A single phenylalanine, on a loop of the YHS domain-containing protein from Pseudomonadota, met both helices of the 93-residue starting minibinder. The first helix also lay across neighboring loops rich in aromatic and polar residues. All structures and shifts in binding described here were computed, and none was checked by experiment.

Target, possibly one domain of the protein: MKYWFGLILFFFSTFTMAQDPIYTGTFSNKALDGYDTVAYFTEGKPVKGAAQFKTEYQGAEWLFASQQNLDAFLADPEKYAPQYGGYCAWAVSEKKDFAPGDPQYWAIEDGKLYLNYNNKIKGLWEKDRAHHIAQGDQNWPALIGTSE

Starting binder and first lead: VRKYQRRLIRLDKQIRKVLRKLKRLAFEFKAFLRFDGPPNGKKSPRKYRRRVRKHRRKKRRLRRKLRKLRRRKRRVQRKMRRALRRLARAKKQ

A model of the two together, with the target as the first chain:
Amino acid sequence: MKYWFGLILFFFSTFTMAQDPIYTGTFSNKALDGYDTVAYFTEGKPVKGAAQFKTEYQGAEWLFASQQNLDAFLADPEKYAPQYGGYCAWAVSEKKDFAPGDPQYWAIEDGKLYLNYNNKIKGLWEKDRAHHIAQGDQNWPALIGTSE
Amino acid sequence: VRKYQRRLIRLDKQIRKVLRKLKRLAFEFKAFLRFDGPPNGKKSPRKYRRRVRKHRRKKRRLRRKLRKLRRRKRRVQRKMRRALRRLARAKKQ
Repeated sequence: MKYWFGLILFFFSTFTMAQDPIYTGTFSNKALDGYDTVAYFTEGKPVKGAAQFKTEYQGAEWLFASQQNLDAFLADPEKYAPQYGGYCAWAVSEKKDFAPGDPQYWAIEDGKLYLNYNNKIKGLWEKDRAHHIAQGDQNWPALIGTSE
Repeated sequence: VRKYQRRLIRLDKQIRKVLRKLKRLAFEFKAFLRFDGPPNGKKSPRKYRRRVRKHRRKKRRLRRKLRKLRRRKRRVQRKMRRALRRLARAKKQ
């Protein structure tokens, strides 16, 4: 068990990589493809961040549309960051697996932000939010390797 | 010897970056096949085939870059081994 953690962290001989805690695209290190995660809560829609308002959090770059939103995030990152690292909530819930979350297919429930892969998958997730959230919360620690 | 060590560290960083991109590219393509795959298909829609070709091009480009970086790393390793042997001979004189 101890040697497994060392192997995961270094990637020297086998180049085995753990799944990143925050989803970013293939050629970017931007969470939410550069969309402002705070704006979902304050404006209720996807808003592109700007390069001048940015921070690093959990190995990803986060962009914001204003200094106010950046400051809000810095004060409480867990409040605004999407659940499940921004991976598809339905995939975490129903497949116990990672899939891309899309900033355009979002929902806020009980003060928490969720992303889904596309419109169809969001529709499946929306049919029973309470169920999918409960399952996703149950599944997520094992998927990410217990980040607590 | 120190200049070769620095070059190896930089090359290893570049190699890790390319491997990460290959992993991410595979991850995104797996999701595409899983959630957006051909509807019924023995035949793929034109858009689906373009996405597959785009993926294959990106994968080939990254694999080519990886091979070039690995060849460069091997060359630097050989130069470093030669430099170390020269130092060992000089110490015995």

Every change was made in the binder, on the current lead, and the residues it touched belong to the target. Changed positions up to 36 lay in helix 1, the rest in helix 2.

## Design 1: two alanines

R24A/F35A removed an arginine that bonded to target Asp20, Thr24 and Ser28, and a ring resting on Ala99, Tyr117 and Ile121. Predicted binding was much weaker. No reliable pose emerged, suggesting that at least one of these large side chains anchored the helix.

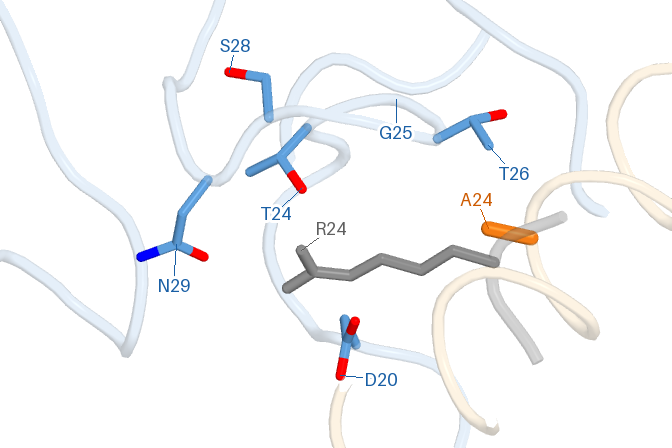
R24A near target Asp20, Thr24 and Ser28, with the old side chain gray, the new one orange and target residues blue, as in all close-ups. These views use one predicted model apiece and draw its polar contacts as dashes; only those that persist from model to model count as bonds in the text.

## Design 2: two tryptophans and a valine

In L25W/A31W/F32V, the leucine had touched target Thr26, the alanine Pro100 and Tyr117, and the phenylalanine only the edge of Tyr117. This was a poorer predicted binder. Trp31 spread across Asp97 to Pro100, but Trp25 only grazed Thr26, and binder Arg34 and Phe35 lost contacts. The bulk at 31 may have crowded its neighbors.

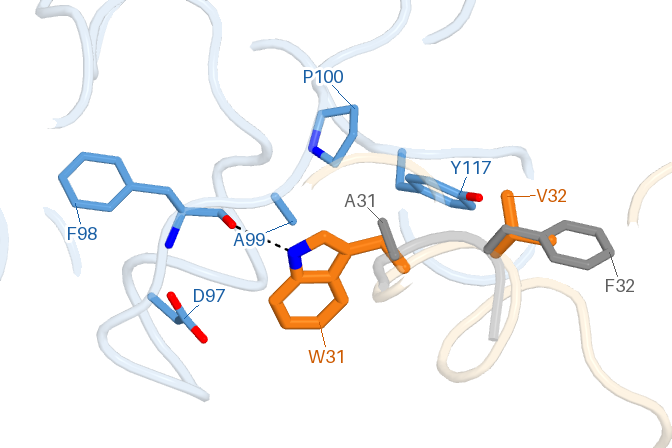
A31W/F32V beside target Phe98, Pro100 and Tyr117.

## Design 3: early in helix 1

R16Y/L19M replaced two residues without steady partners. Predicted binding stayed about level. Both new side chains reached target Met17, apparently to little benefit.

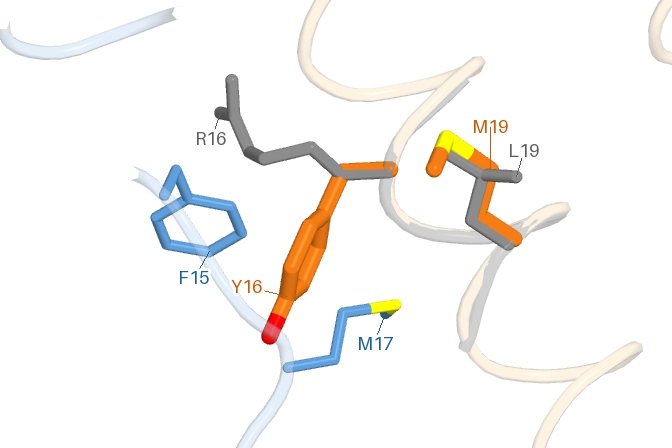
R16Y/L19M near target Phe15 and Met17.

## Design 4: neighboring charges

K23A/R24M replaced a lysine hydrogen-bonded to the backbone of target Met17 and Ala18, and the arginine paired with Asp20. By the model, the design was about as likely to bind. Ala23 touched nothing steadily, while Met24 lay on Tyr23, Gly25 and Thr26. Nonpolar packing may have compensated for the lost polar bonds.

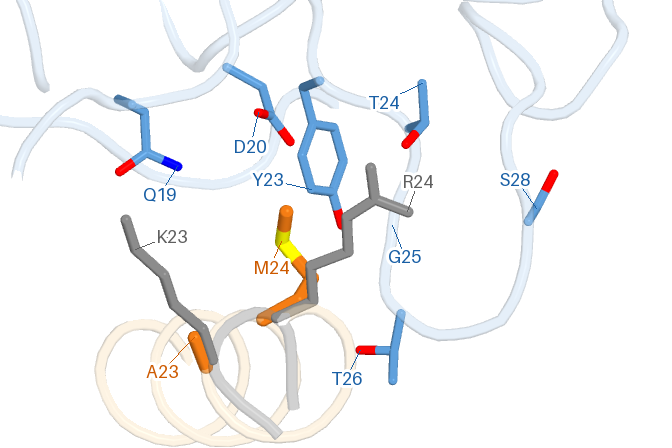
K23A/R24M near target Asp20, Tyr23 and Thr26.

## Design 5: positions 28, 35 and 36

E28L/F35W/D36S altered the glutamate hydrogen-bonded to target Tyr23 and Thr26, the ring on Ile121, and the aspartate bonded to Tyr117 and Asn118. The design was expected to be a far weaker binder. It found no dependable pose. Lost hydrogen bonds or an oversized ring could have been responsible.

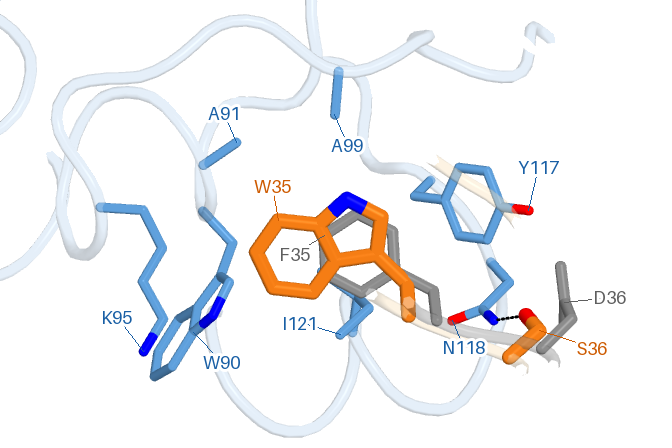
F35W/D36S near target Trp90, Tyr117 and Ile121.

## Design 6: position 23

K23F put a ring in place of the lysine that reached target Met17 and Ala18. Predicted binding was stronger, and this became the current lead. Phe23 packed against Met17 and Gln19, and binder Glu28 gained packing on target Tyr23. Burying a nonpolar face probably paid better than exposed hydrogen bonds, which compete with water.

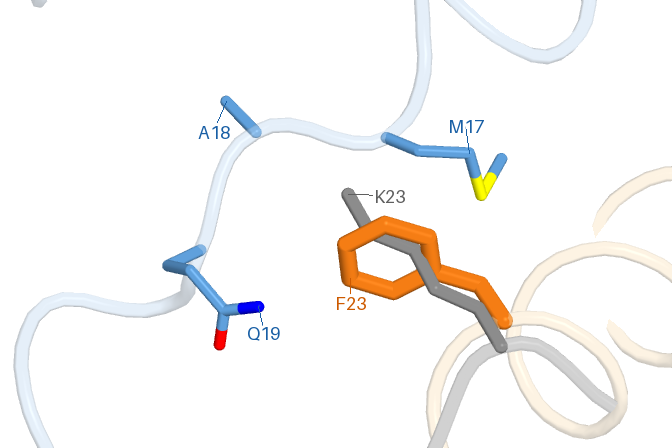
K23F beside target Met17, Ala18 and Gln19.

## Design 7: position 80

M80F changed a methionine with no lasting target contact. The design was a comparable predicted binder. The ring found no steady partner either.

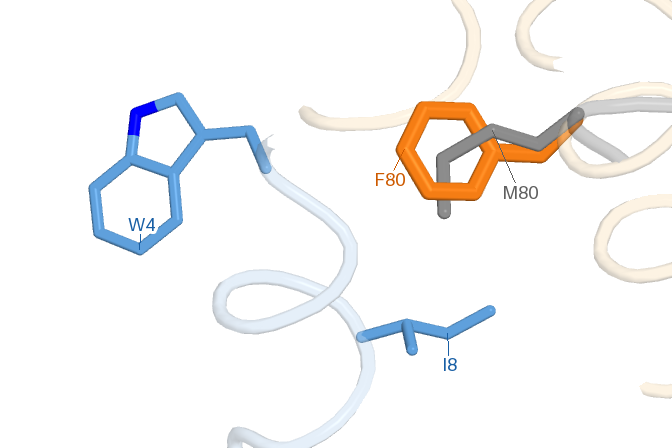
M80F near target Trp4 and Ile8, with the old binder overlaid on the new pose.

## Design 8: both helices

D12R/F27V/K58Q replaced an unengaged aspartate, a ring touching target Gln19, Tyr23, Tyr87 and Phe98 to Pro100, and a lysine on the target's own Phe27. The model made this design more likely to bind, and it became the current lead.

Val27 kept only Phe98, Ala99 and Pro100, Arg12 reached Thr14, and Gln58 stayed on target Phe27. Binder Phe23 traded Met17 for Phe98, and Arg20 gained packing on Asp20, though Phe35 and Asp36 each lost a contact. The smaller valine may have let the helix settle differently, but no change was tested alone.

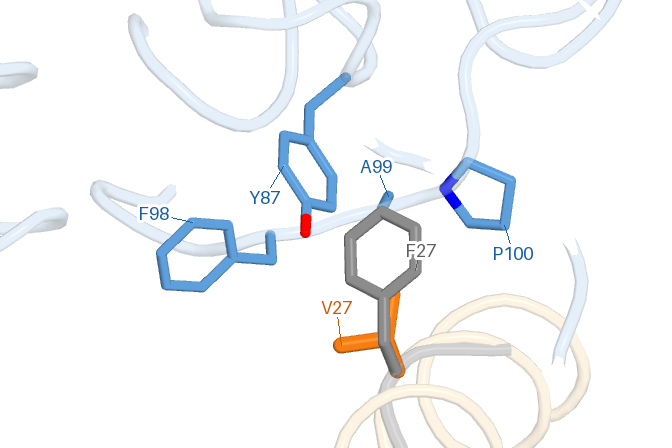
F27V near target Tyr87, Phe98 and Pro100, with the old binder overlaid on the new pose.

## Design 9: two arginines and a leucine

R24Q/R34M/L84Y removed salt bridges to target Asp20 and Asp97 and changed a leucine outside the interface. Predicted binding hardly moved. The pose shifted: Gln24 hydrogen-bonded to Asp20, Tyr87 and the loop backbone, Met34 stayed on Lys95, and Tyr84 remained unengaged. The new bonds perhaps offset the losses, which included binder Arg20's salt bridge.

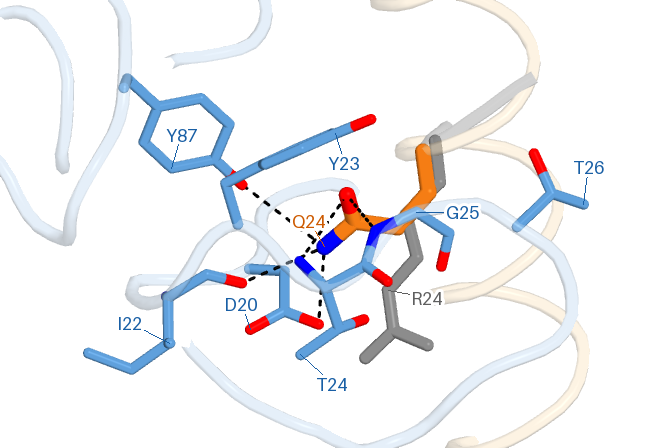
R24Q among target Asp20, Tyr23 and Tyr87.

## Design 10: positions 21 and 24

K21Q/R24F replaced a lysine lying on target Phe27 and the arginine bonded to Asp20, Thr24 and Ser28. The result was a better predicted binder and became the current lead.

Gln21 hydrogen-bonded to the Thr26 backbone, and Phe24 packed on Asp20, Tyr23, Gly25, Thr26 and Tyr87. Binder Arg20, already paired with Asp20, added a bond to Thr24. A rigid ring may have suited this tyrosine-lined patch better than flexible arginine, methionine or glutamine, although Gln21 could share the credit.

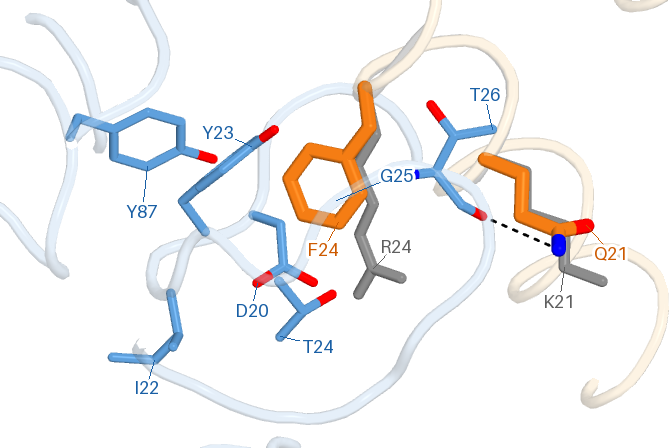
K21Q/R24F beside target Tyr23, Thr26 and Tyr87.

## Design 11: position 73

K73F swapped out a lysine that had no steady partner. The design was expected to bind about equally well. Phe73 likewise stayed unengaged.

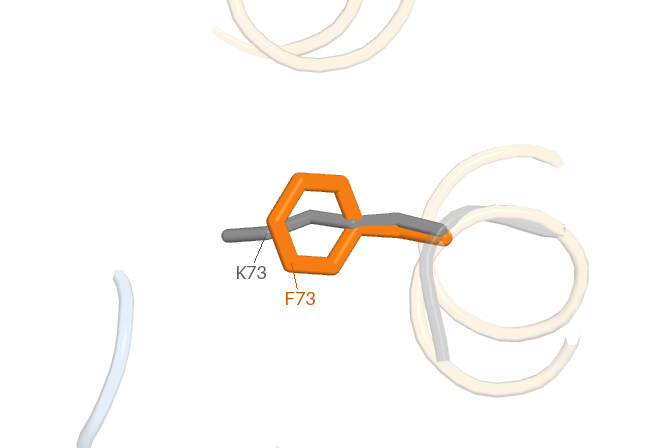
K73F, with the old binder overlaid on the new pose and no target residue close enough to show.

## Design 12: positions 27 and 34

V27I/R34A enlarged the valine on target Phe98 to Pro100 and trimmed the arginine touching Lys95 and Asp97. Predicted binding was essentially unchanged. Ile27 gained Tyr23 and Tyr87 but left Pro100, and Ala34 lost its partners. Together with design 9, this suggested that the Arg34 salt bridge was dispensable.

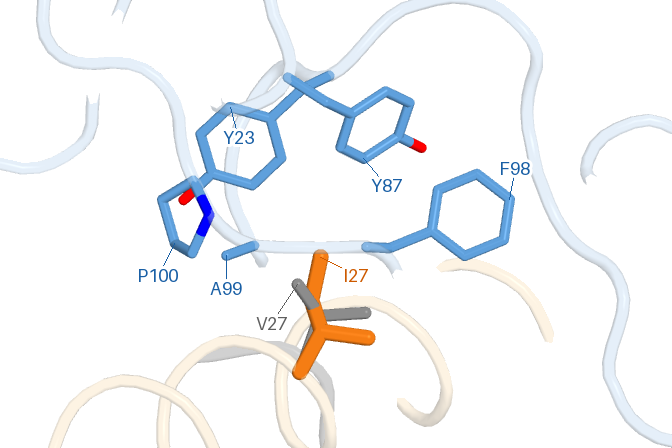
V27I near target Tyr23, Tyr87 and Phe98.

## Design 13: position 19

L19M changed a leucine that just brushed target Met17. By the model, binding was about as likely as before. Met19 made no lasting contact, consistent with a peripheral position.

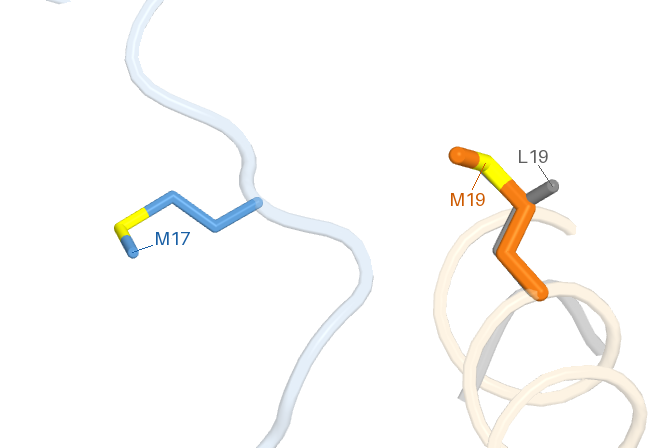
L19M near target Met17.

## Design 14: positions 25, 35 and 36

L25F/F35H/D36E changed the leucine on target Thr26, the ring against Trp90, Tyr117 and Ile121, and the aspartate bonded to Tyr117. Predicted binding was weaker. Phe25 and His35 kept the same partners, and Glu36 kept the hydrogen bond but lost its packing. Contacts explained little here, though polar histidine may have suited its hydrophobic surroundings poorly.

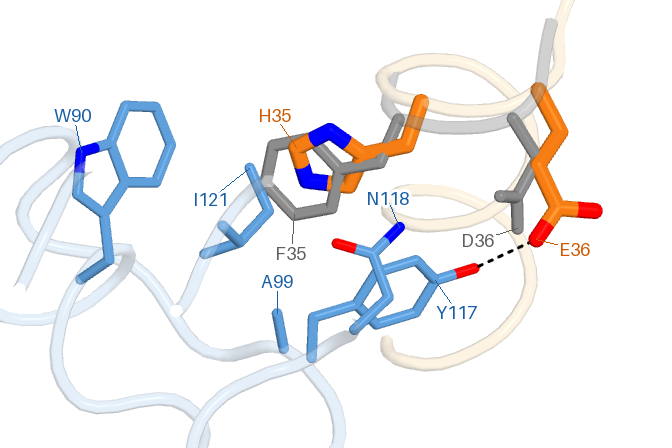
F35H/D36E near target Trp90, Tyr117 and Ile121.

## Design 15: three smaller residues

L19V/R20G/F32A shortened two residues that skimmed target Met17 and Tyr117, and removed the arginine bonded to Asp20, Thr24 and Asn29. The model rated the design far less likely to bind. The pose shifted, and none of the new residues held a contact. R20G was the likeliest cause, since glycine both erased a polar network and tends to destabilize helices, but it was not isolated.

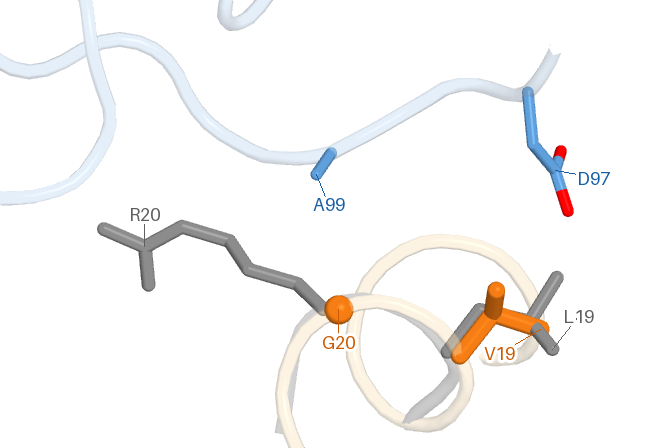
L19V/R20G near target Asp97 and Ala99, with the old binder overlaid on the new pose.

## Design 16: position 84

L84V shortened a leucine lacking target contacts. Predicted binding held steady. Valine, like tyrosine earlier, found no partner there.

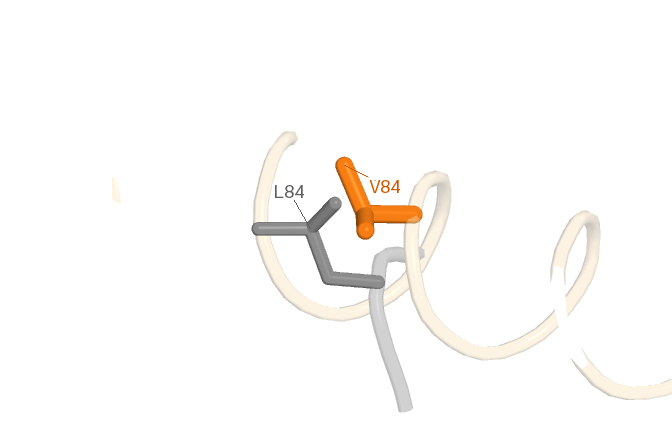
L84V, with no target residue close enough to show.

## Design 17: positions 36, 73 and 81

D36E/K73F/R81A lengthened the aspartate on target Tyr117 and replaced two unengaged basic residues. This was an equivalent predicted binder. Glu36 kept both bond and packing, Phe73 reached Phe10, and Ala81 touched nothing steadily. Tolerance of Glu36 pointed to Phe25 or His35 as the liability in design 14.

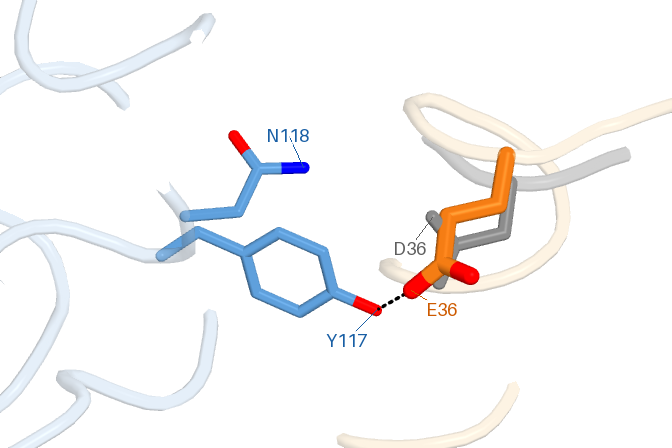
D36E beside target Tyr117 and Asn118.

## What the target wants

The best overall was design 10, carrying D12R/K21Q/K23F/R24F/F27V/K58Q. Its modelled interface was confident, and its predicted binding was much stronger than at the start.

Final binder: VRKYQRRLIRLRKQIRKVLRQLFFLAVEFKAFLRFDGPPNGKKSPRKYRRRVRKHRRQKRRLRRKLRKLRRRKRRVQRKMRRALRRLARAKKQ

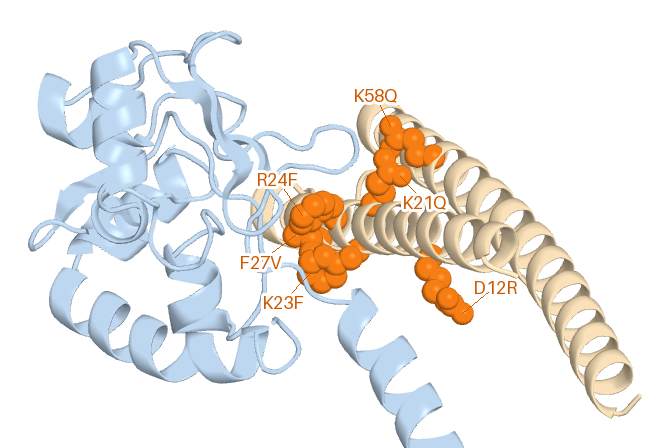
The final complex, with the target pale blue, the binder pale orange and side chains that differ from the start as orange spheres.

The predictions favored a helix with phenylalanines at 23, against target Ala18, Gln19 and Phe98, and at 24, against Tyr23 and Tyr87. They favored valine or isoleucine at 27, by target Phe98, and retaining a small Ala31 by Pro100 and Phe35 against Trp90, Tyr117 and Ile121. Polar support came from binder Arg20 at Asp20, Gln21 at Thr26, Glu28 at Tyr23 and Thr26, and either acid at 36 by Tyr117.

The substitutions to avoid were glycine at 20, alanine at 24, aromatics at 25, leucine at 28, tryptophan at 31, serine at 36 and departures from Phe35. These were tested only in combinations, two of which also replaced Phe32, so individual blame remained uncertain. Adding nonpolar side chains late in helix 2 brought no predicted gain.